# A nanobody against an AraC-type arabinose-binding/dimerisation domain-containing protein

The nanobody covers a surface of this AraC-type domain-containing protein that is built mostly from β-strands, with neighbouring loops and the C-terminal tail completing the site. Valine, isoleucine and aromatic side chains lie there among polar and charged ones. All structures and outcomes here are computed predictions, and none has been checked by experiment.

Target sequence: MIKAYKLYTDADGNSRVATGYVPDRKNLDTYQLEFKETPSPASYDWHTAPFLQYVLTLTGTLEFTTSTGEVFIIQPGDVLLAADLTGKGHKWRLLDEHPWKRAYVRLRNLEDASFMEDETAP

Starting nanobody: EVQLVESGGGLVQPGRSLTLSCAASGFTISDYGMGWYRQAPGKQRELVAAIYGQYTRYADSVKGRFTISRDNAKNSIYLQMNSLRPEDTALYYCARFPSFRGRNGYTVWGQGTQVTVSS

Predicted complex (target, then binder):
Amino acid sequence: MIKAYKLYTDADGNSRVATGYVPDRKNLDTYQLEFKETPSPASYDWHTAPFLQYVLTLTGTLEFTTSTGEVFIIQPGDVLLAADLTGKGHKWRLLDEHPWKRAYVRLRNLEDASFMEDETAP
Amino acid sequence: EVQLVESGGGLVQPGRSLTLSCAASGFTISDYGMGWYRQAPGKQRELVAAIYGQYTRYADSVKGRFTISRDNAKNSIYLQMNSLRPEDTALYYCARFPSFRGRNGYTVWGQGTQVTVSS
């Protein structure tokens, strides 16, 4: 089971975060792969995801903050589904001295991500 | 049942100190990032301090005055608040951040403890 975070936009236009997973050994329909590196120190103020995409972090430790003030930490090997395409967005800050090296894997539709949300409270 | 219970709030004079405590039950705090938020009347809830692994983070307005700490044996986090100012007056909440180790897909909030800084 490969655990992942999802950033999404709620009905009020806020970016929110959920946890879940991607299925083992399932082919996903994707259309573009981009590798990117950002040297430390770095941050990026409020913005929405520019594309529906998986973000696969190779190096770097980051603090992400949603527009509701929720925080989650991305570490090397973590998977993020970035789906907050509209609304107030999120921001991030590189916490350590390592550059943030990552791969973006772009998806045409949210269904193509095969993301399974973790169980929520009733 | 997952619960966060804050304590230690009260009325204090400017320049004084308080320590807030947050006792967690239903989960192990070492598996999660944790934080303190505050909300003043008419304002959005804001992050004050966070602790995750070896990292700590503070809002600019409290750097050098507030210290977050974690006691895994007591399953608790603390906020030491020094040099308190009237603008620190707020309802203070403990929070557990989303994490791969938990079953919940959202942030867990406590009920809050009031801190009032007034002459």

Numbering runs sequentially along each chain and follows no antibody scheme. Each round makes one or two swaps in the template, the best design so far, and is judged against it.

## CDR2 and CDR3 around target E63 and V71

Round 1 makes Y52L in CDR2, where the tyrosine hydrogen-bonds to target E63 and rests against I73 and L95. The predicted loss is large. The variant has no reliably modelled binding position, which suggests that leucine cannot replace the ring, its hydroxyl, or both.

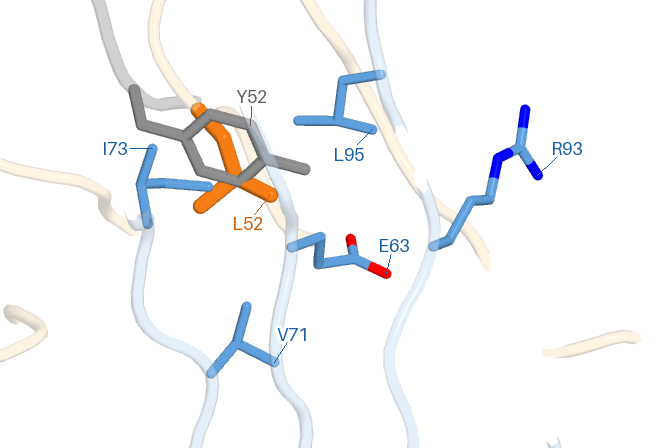
Y52L, with the old side chain in gray, the new one in orange and target residues, including E63, I73 and L95, in blue. The close-ups each come from a single predicted structure, whose polar contacts are dashed; the discussion ignores those that don't recur across predictions.

Round 2 tries R103I, replacing a CDR3 arginine that only grazes target D118. The prediction is essentially unchanged, and the template stays. Isoleucine finds no lasting partner, so this side chain probably contributes little.

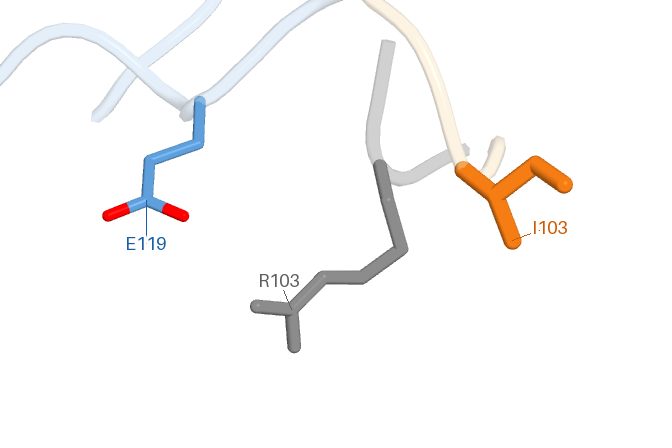
R103I beside target E119.

Round 3 pairs F97L/R103P in CDR3: F97 lies against target V71, while R103 skims D118. A large predicted loss follows, and the nanobody's placement becomes uncertain. Leucine may cover V71 poorly, or proline may distort the loop; the pair cannot separate these explanations.

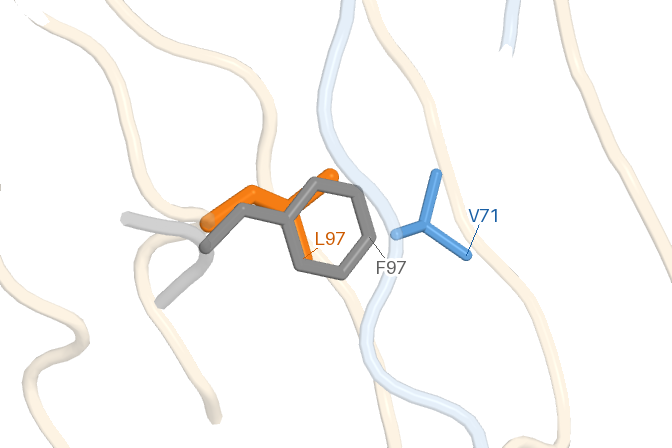
F97L with target V71.

Round 4 makes R57G in CDR2. The arginine forms a salt bridge with target E63 and also lies against the like-charged R93. The swap brings a predicted loss. No dependable complex emerges, and the likely reading is that the salt bridge and packing outweigh the repulsion, although glycine may also loosen the backbone.

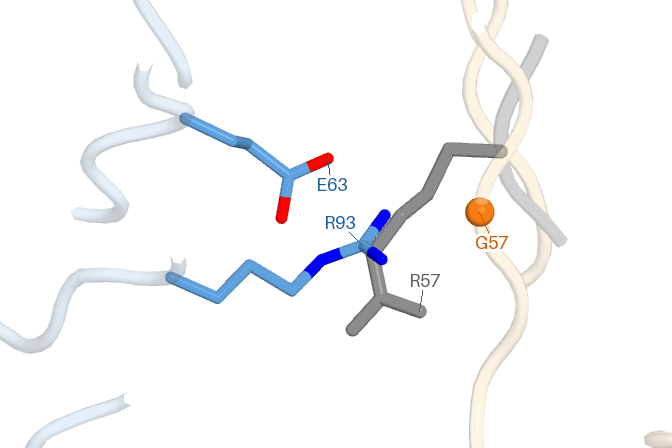
R57G with target E63 and R93.

## CDR3 along target Y5, V17 and D78

Round 5 tests F100A, at a phenylalanine that contacts target K3, A4, Y5 and D78. The result is a large predicted gain, and F100A enters the template. Alanine still touches K3, A4 and Y5, and its backbone now hydrogen-bonds to Y5. Binder Y52 also gains packing and a hydrogen bond with target Q75. Removing the ring plausibly lets the loop settle against the strand and uncrowds the charged D78.

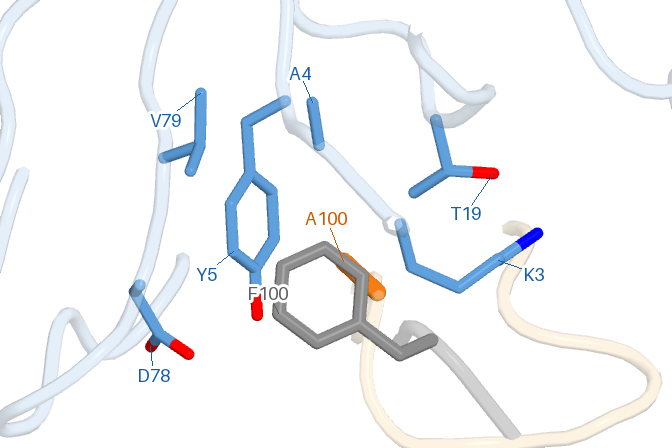
F100A among target K3, A4, Y5 and D78.

Round 6 combines S99D/R101K. S99 brushes target Y5 and T19, while R101 leans on Q75, hydrogen-bonds to the P76 backbone and forms a salt bridge with D78. This gives a predicted loss. Lysine keeps only the salt bridge, aspartate stays peripheral, and binder Y52 shifts from target Q75 to E63. Lysine may lack arginine's ability to engage several partners, but the added negative charge could also be responsible.

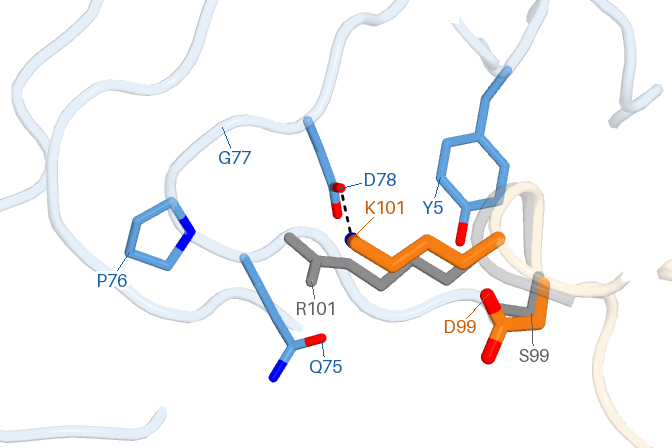
S99D/R101K with target Y5, Q75, P76 and D78.

Round 7 makes F97I/P98V, at residues resting on target V71 and V17 respectively. The pair produces a large predicted loss. The contacts do not explain it, since both persist and V98 adds target Y5 and F72. Loss of the aromatic ring or of proline's rigidity may matter.

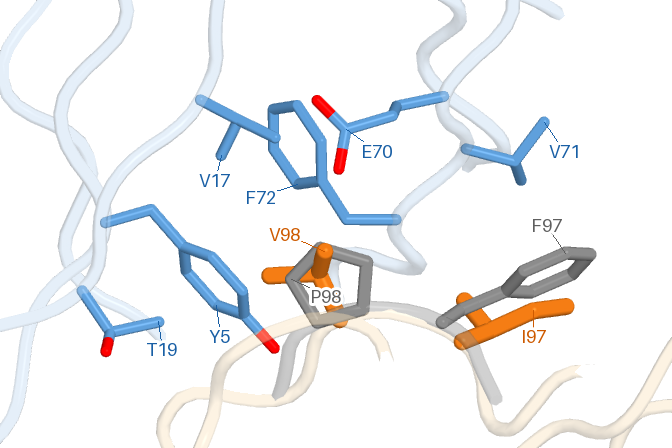
F97I/P98V with target Y5, V17, V71 and F72.

## CDR2 beside target Q75

Round 8 replaces two glycines with G53R/G102A. G53 in CDR2 has no consistent target contact, and G102 in CDR3 just reaches target K3. A predicted gain carries both swaps into the template. R53 hydrogen-bonds to target Q75, while A102 remains marginal. New hydrogen bonds also join the binder's T56 backbone to target R93 and binder R57 to target T65, though Y52 gives up its packing against Q75. The pattern points toward a better-seated CDR2, but neither swap is tested alone.

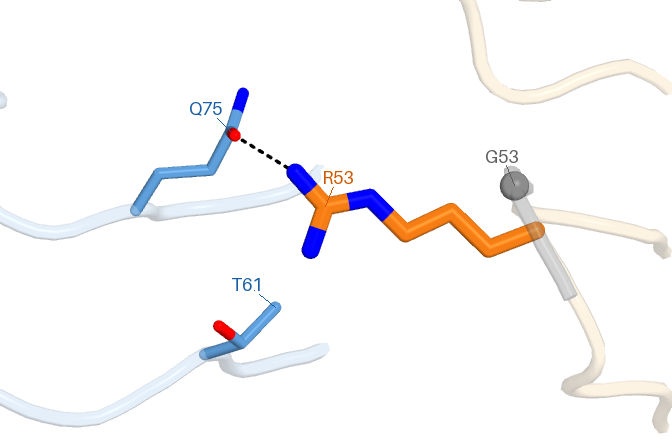
G53R with target T61 and Q75.

Round 9 introduces Y52K/S99E. Y52 now sits against target I73 and hydrogen-bonds to Q75; S99 lightly touches Y5 and T19. The outcome is a large predicted loss, with no convincing placement on the target. Together with round 1, this suggests that position 52 needs its tyrosine, although an acid at 99 again accompanies a loss.

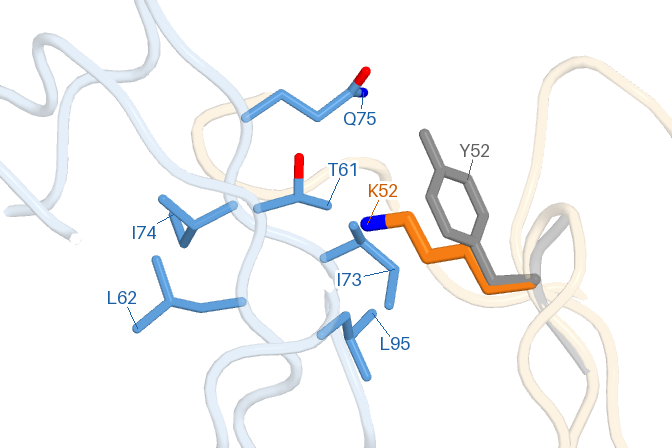
Y52K, laid onto the earlier design's pose, with target I73, Q75 and L95.

## Loop contacts with target K3, T19, D78 and R93

Round 10 tries P98L/A100P. P98 contacts target V17, and A100 lies along K3, A4 and Y5, with its backbone hydrogen bond to Y5. The predicted loss is again large. L98 adds contacts with target T19 and F72 and a backbone hydrogen bond with V71, but P100 lacks the bond to Y5, and binder R101 lets go of Q75 and P76. Proline has no amide hydrogen and restricts the backbone, making it a plausible cause.

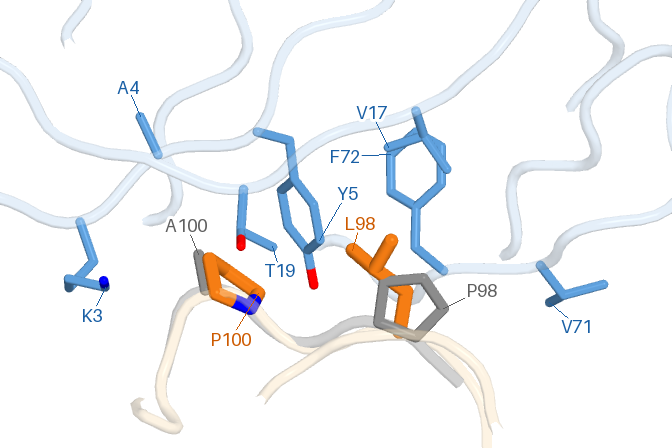
P98L/A100P with target Y5, V17, T19 and V71.

Round 11 makes T56Q/A102D, where T56 hydrogen-bonds through its backbone to target R93 and A102 grazes K3. The prediction holds about level, so neither swap is kept. Q56 retains the bond, as suits a contact that needs no particular side chain. The backbones of binder D102 and G105 gain hydrogen bonds to target K3 and T19 respectively, perhaps offset by R101 losing Q75 and P76.

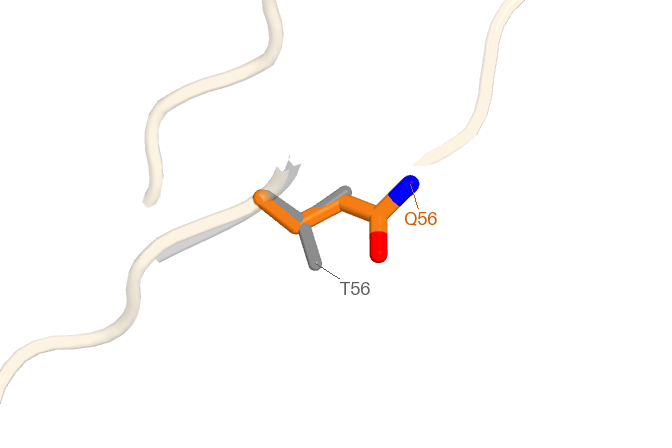
T56Q, with no target residue near enough to draw.

Round 12 pairs R101Y/N104K. R101 engages target Q75, P76 and D78, whereas N104 has no regular partner. The pair yields a predicted gain and joins the template. Y101 lies against D78 and hydrogen-bonds to it, K104 remains unengaged, and binder A100 trades target A4 for T19. Tyrosine is the likelier contributor, though this is not isolated; a salt bridge to D78 appears dispensable.

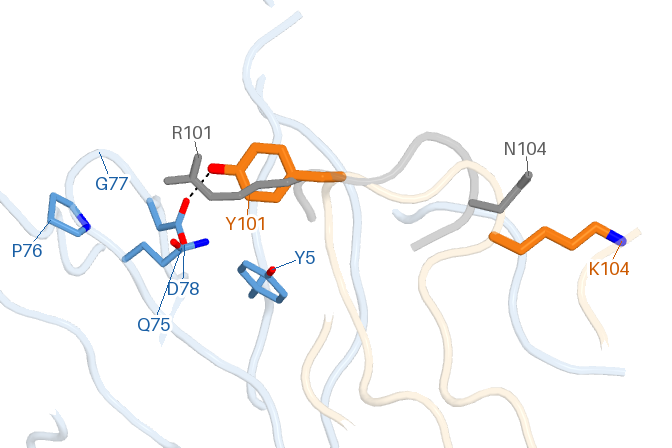
R101Y/N104K with target Q75, P76 and D78.

Round 13 tests A100W, with the alanine touching target K3, Y5 and T19 and hydrogen-bonding to Y5. A large predicted loss results. Tryptophan keeps that backbone bond and adds a hydrogen bond to D78, but binder Y101 loses its hold on D78. Like the original phenylalanine, a large ring here seems to crowd an aspartate better served from position 101.

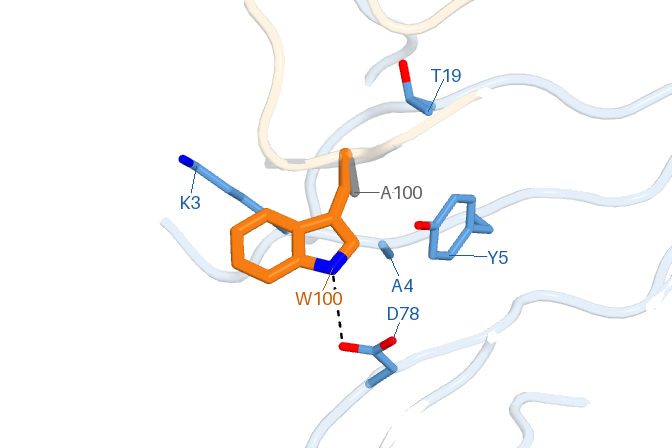
A100W among target K3, Y5, T19 and D78.

## The contacts at target Q75 and V17

Round 14 makes R53Y, replacing the CDR2 arginine that hydrogen-bonds to target Q75. This registers as a predicted loss. Y53 both bonds to Q75 and rests against it, but binder Y52 turns toward target E63 and R93, Y55 leaves D96, and T56 loses its bond to R93. The ring probably displaces its neighbours, costing more than it adds.

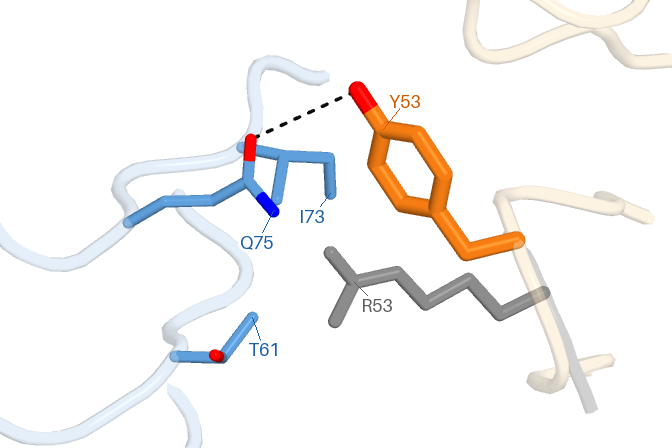
R53Y with target T61, I73 and Q75.

Round 15 combines P98L/S99T, where P98 touches target V17 and S99 skims Y5 and T19. There is no clear predicted change, and the template stands. L98 keeps V17 and adds Y5, T19 and a backbone hydrogen bond with V71; T99 stays peripheral, and A100 loses T19. Leucine's tolerance here casts further suspicion on A100P in round 10, although the templates differ.

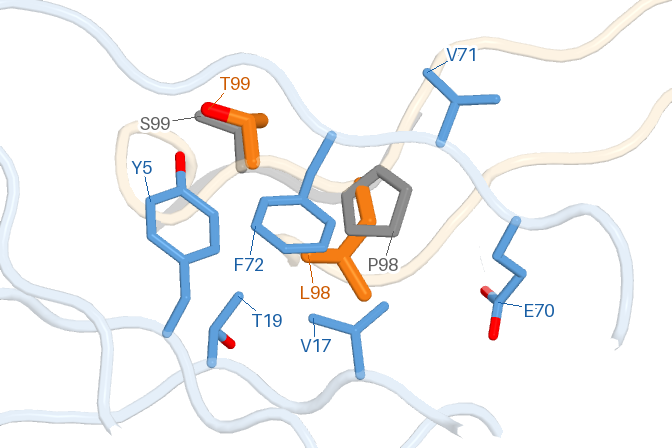
P98L/S99T with target Y5, V17, T19 and V71.

## The whole interface

The best design carries G53R/F100A/R101Y/G102A/N104K. It shows a large predicted gain over the start, and its interface is modelled with confidence.

Its sequence: EVQLVESGGGLVQPGRSLTLSCAASGFTISDYGMGWYRQAPGKQRELVAAIYRQYTRYADSVKGRFTISRDNAKNSIYLQMNSLRPEDTALYYCARFPSAYARKGYTVWGQGTQVTVSS

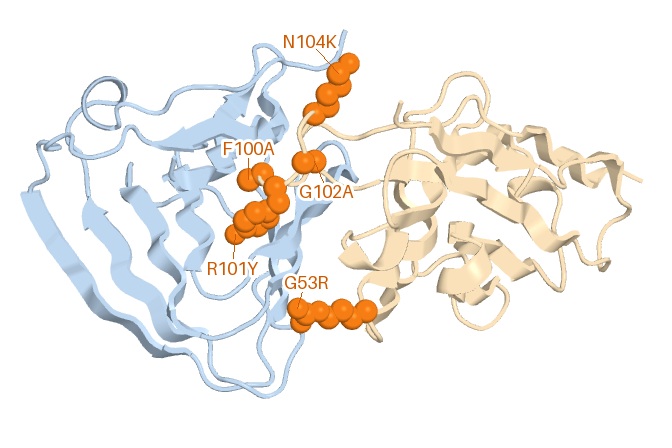
The final complex, with the target pale blue, the binder pale orange and side chains that differ from the start as orange spheres.

In CDR2, the predictions favor tyrosine at 52 against target I73 and Q75, arginine at 53 reaching Q75, and arginine at 57 pairing with E63. In CDR3, they favor a small alanine at 100, with its backbone bonded to target Y5. Paired swaps also support, less directly, phenylalanine at 97 over V71 and tyrosine at 101 against D78. Binder Y37, Y55, Y106 and T107 complete the interface at target G69, L95/D96, the tail and E70 respectively, but remain untested.

The predictions disfavor large rings at 100, leucine at 52, tyrosine at 53 and glycine at 57. Proline at 100, lysine at 52, aliphatic residues at 97 and acids at 99 are suspect from paired swaps only. Positions 56 and 103 tolerate at least some change. Throughout, an added contact is no assurance of a predicted gain, especially when it takes a partner from a neighbouring residue.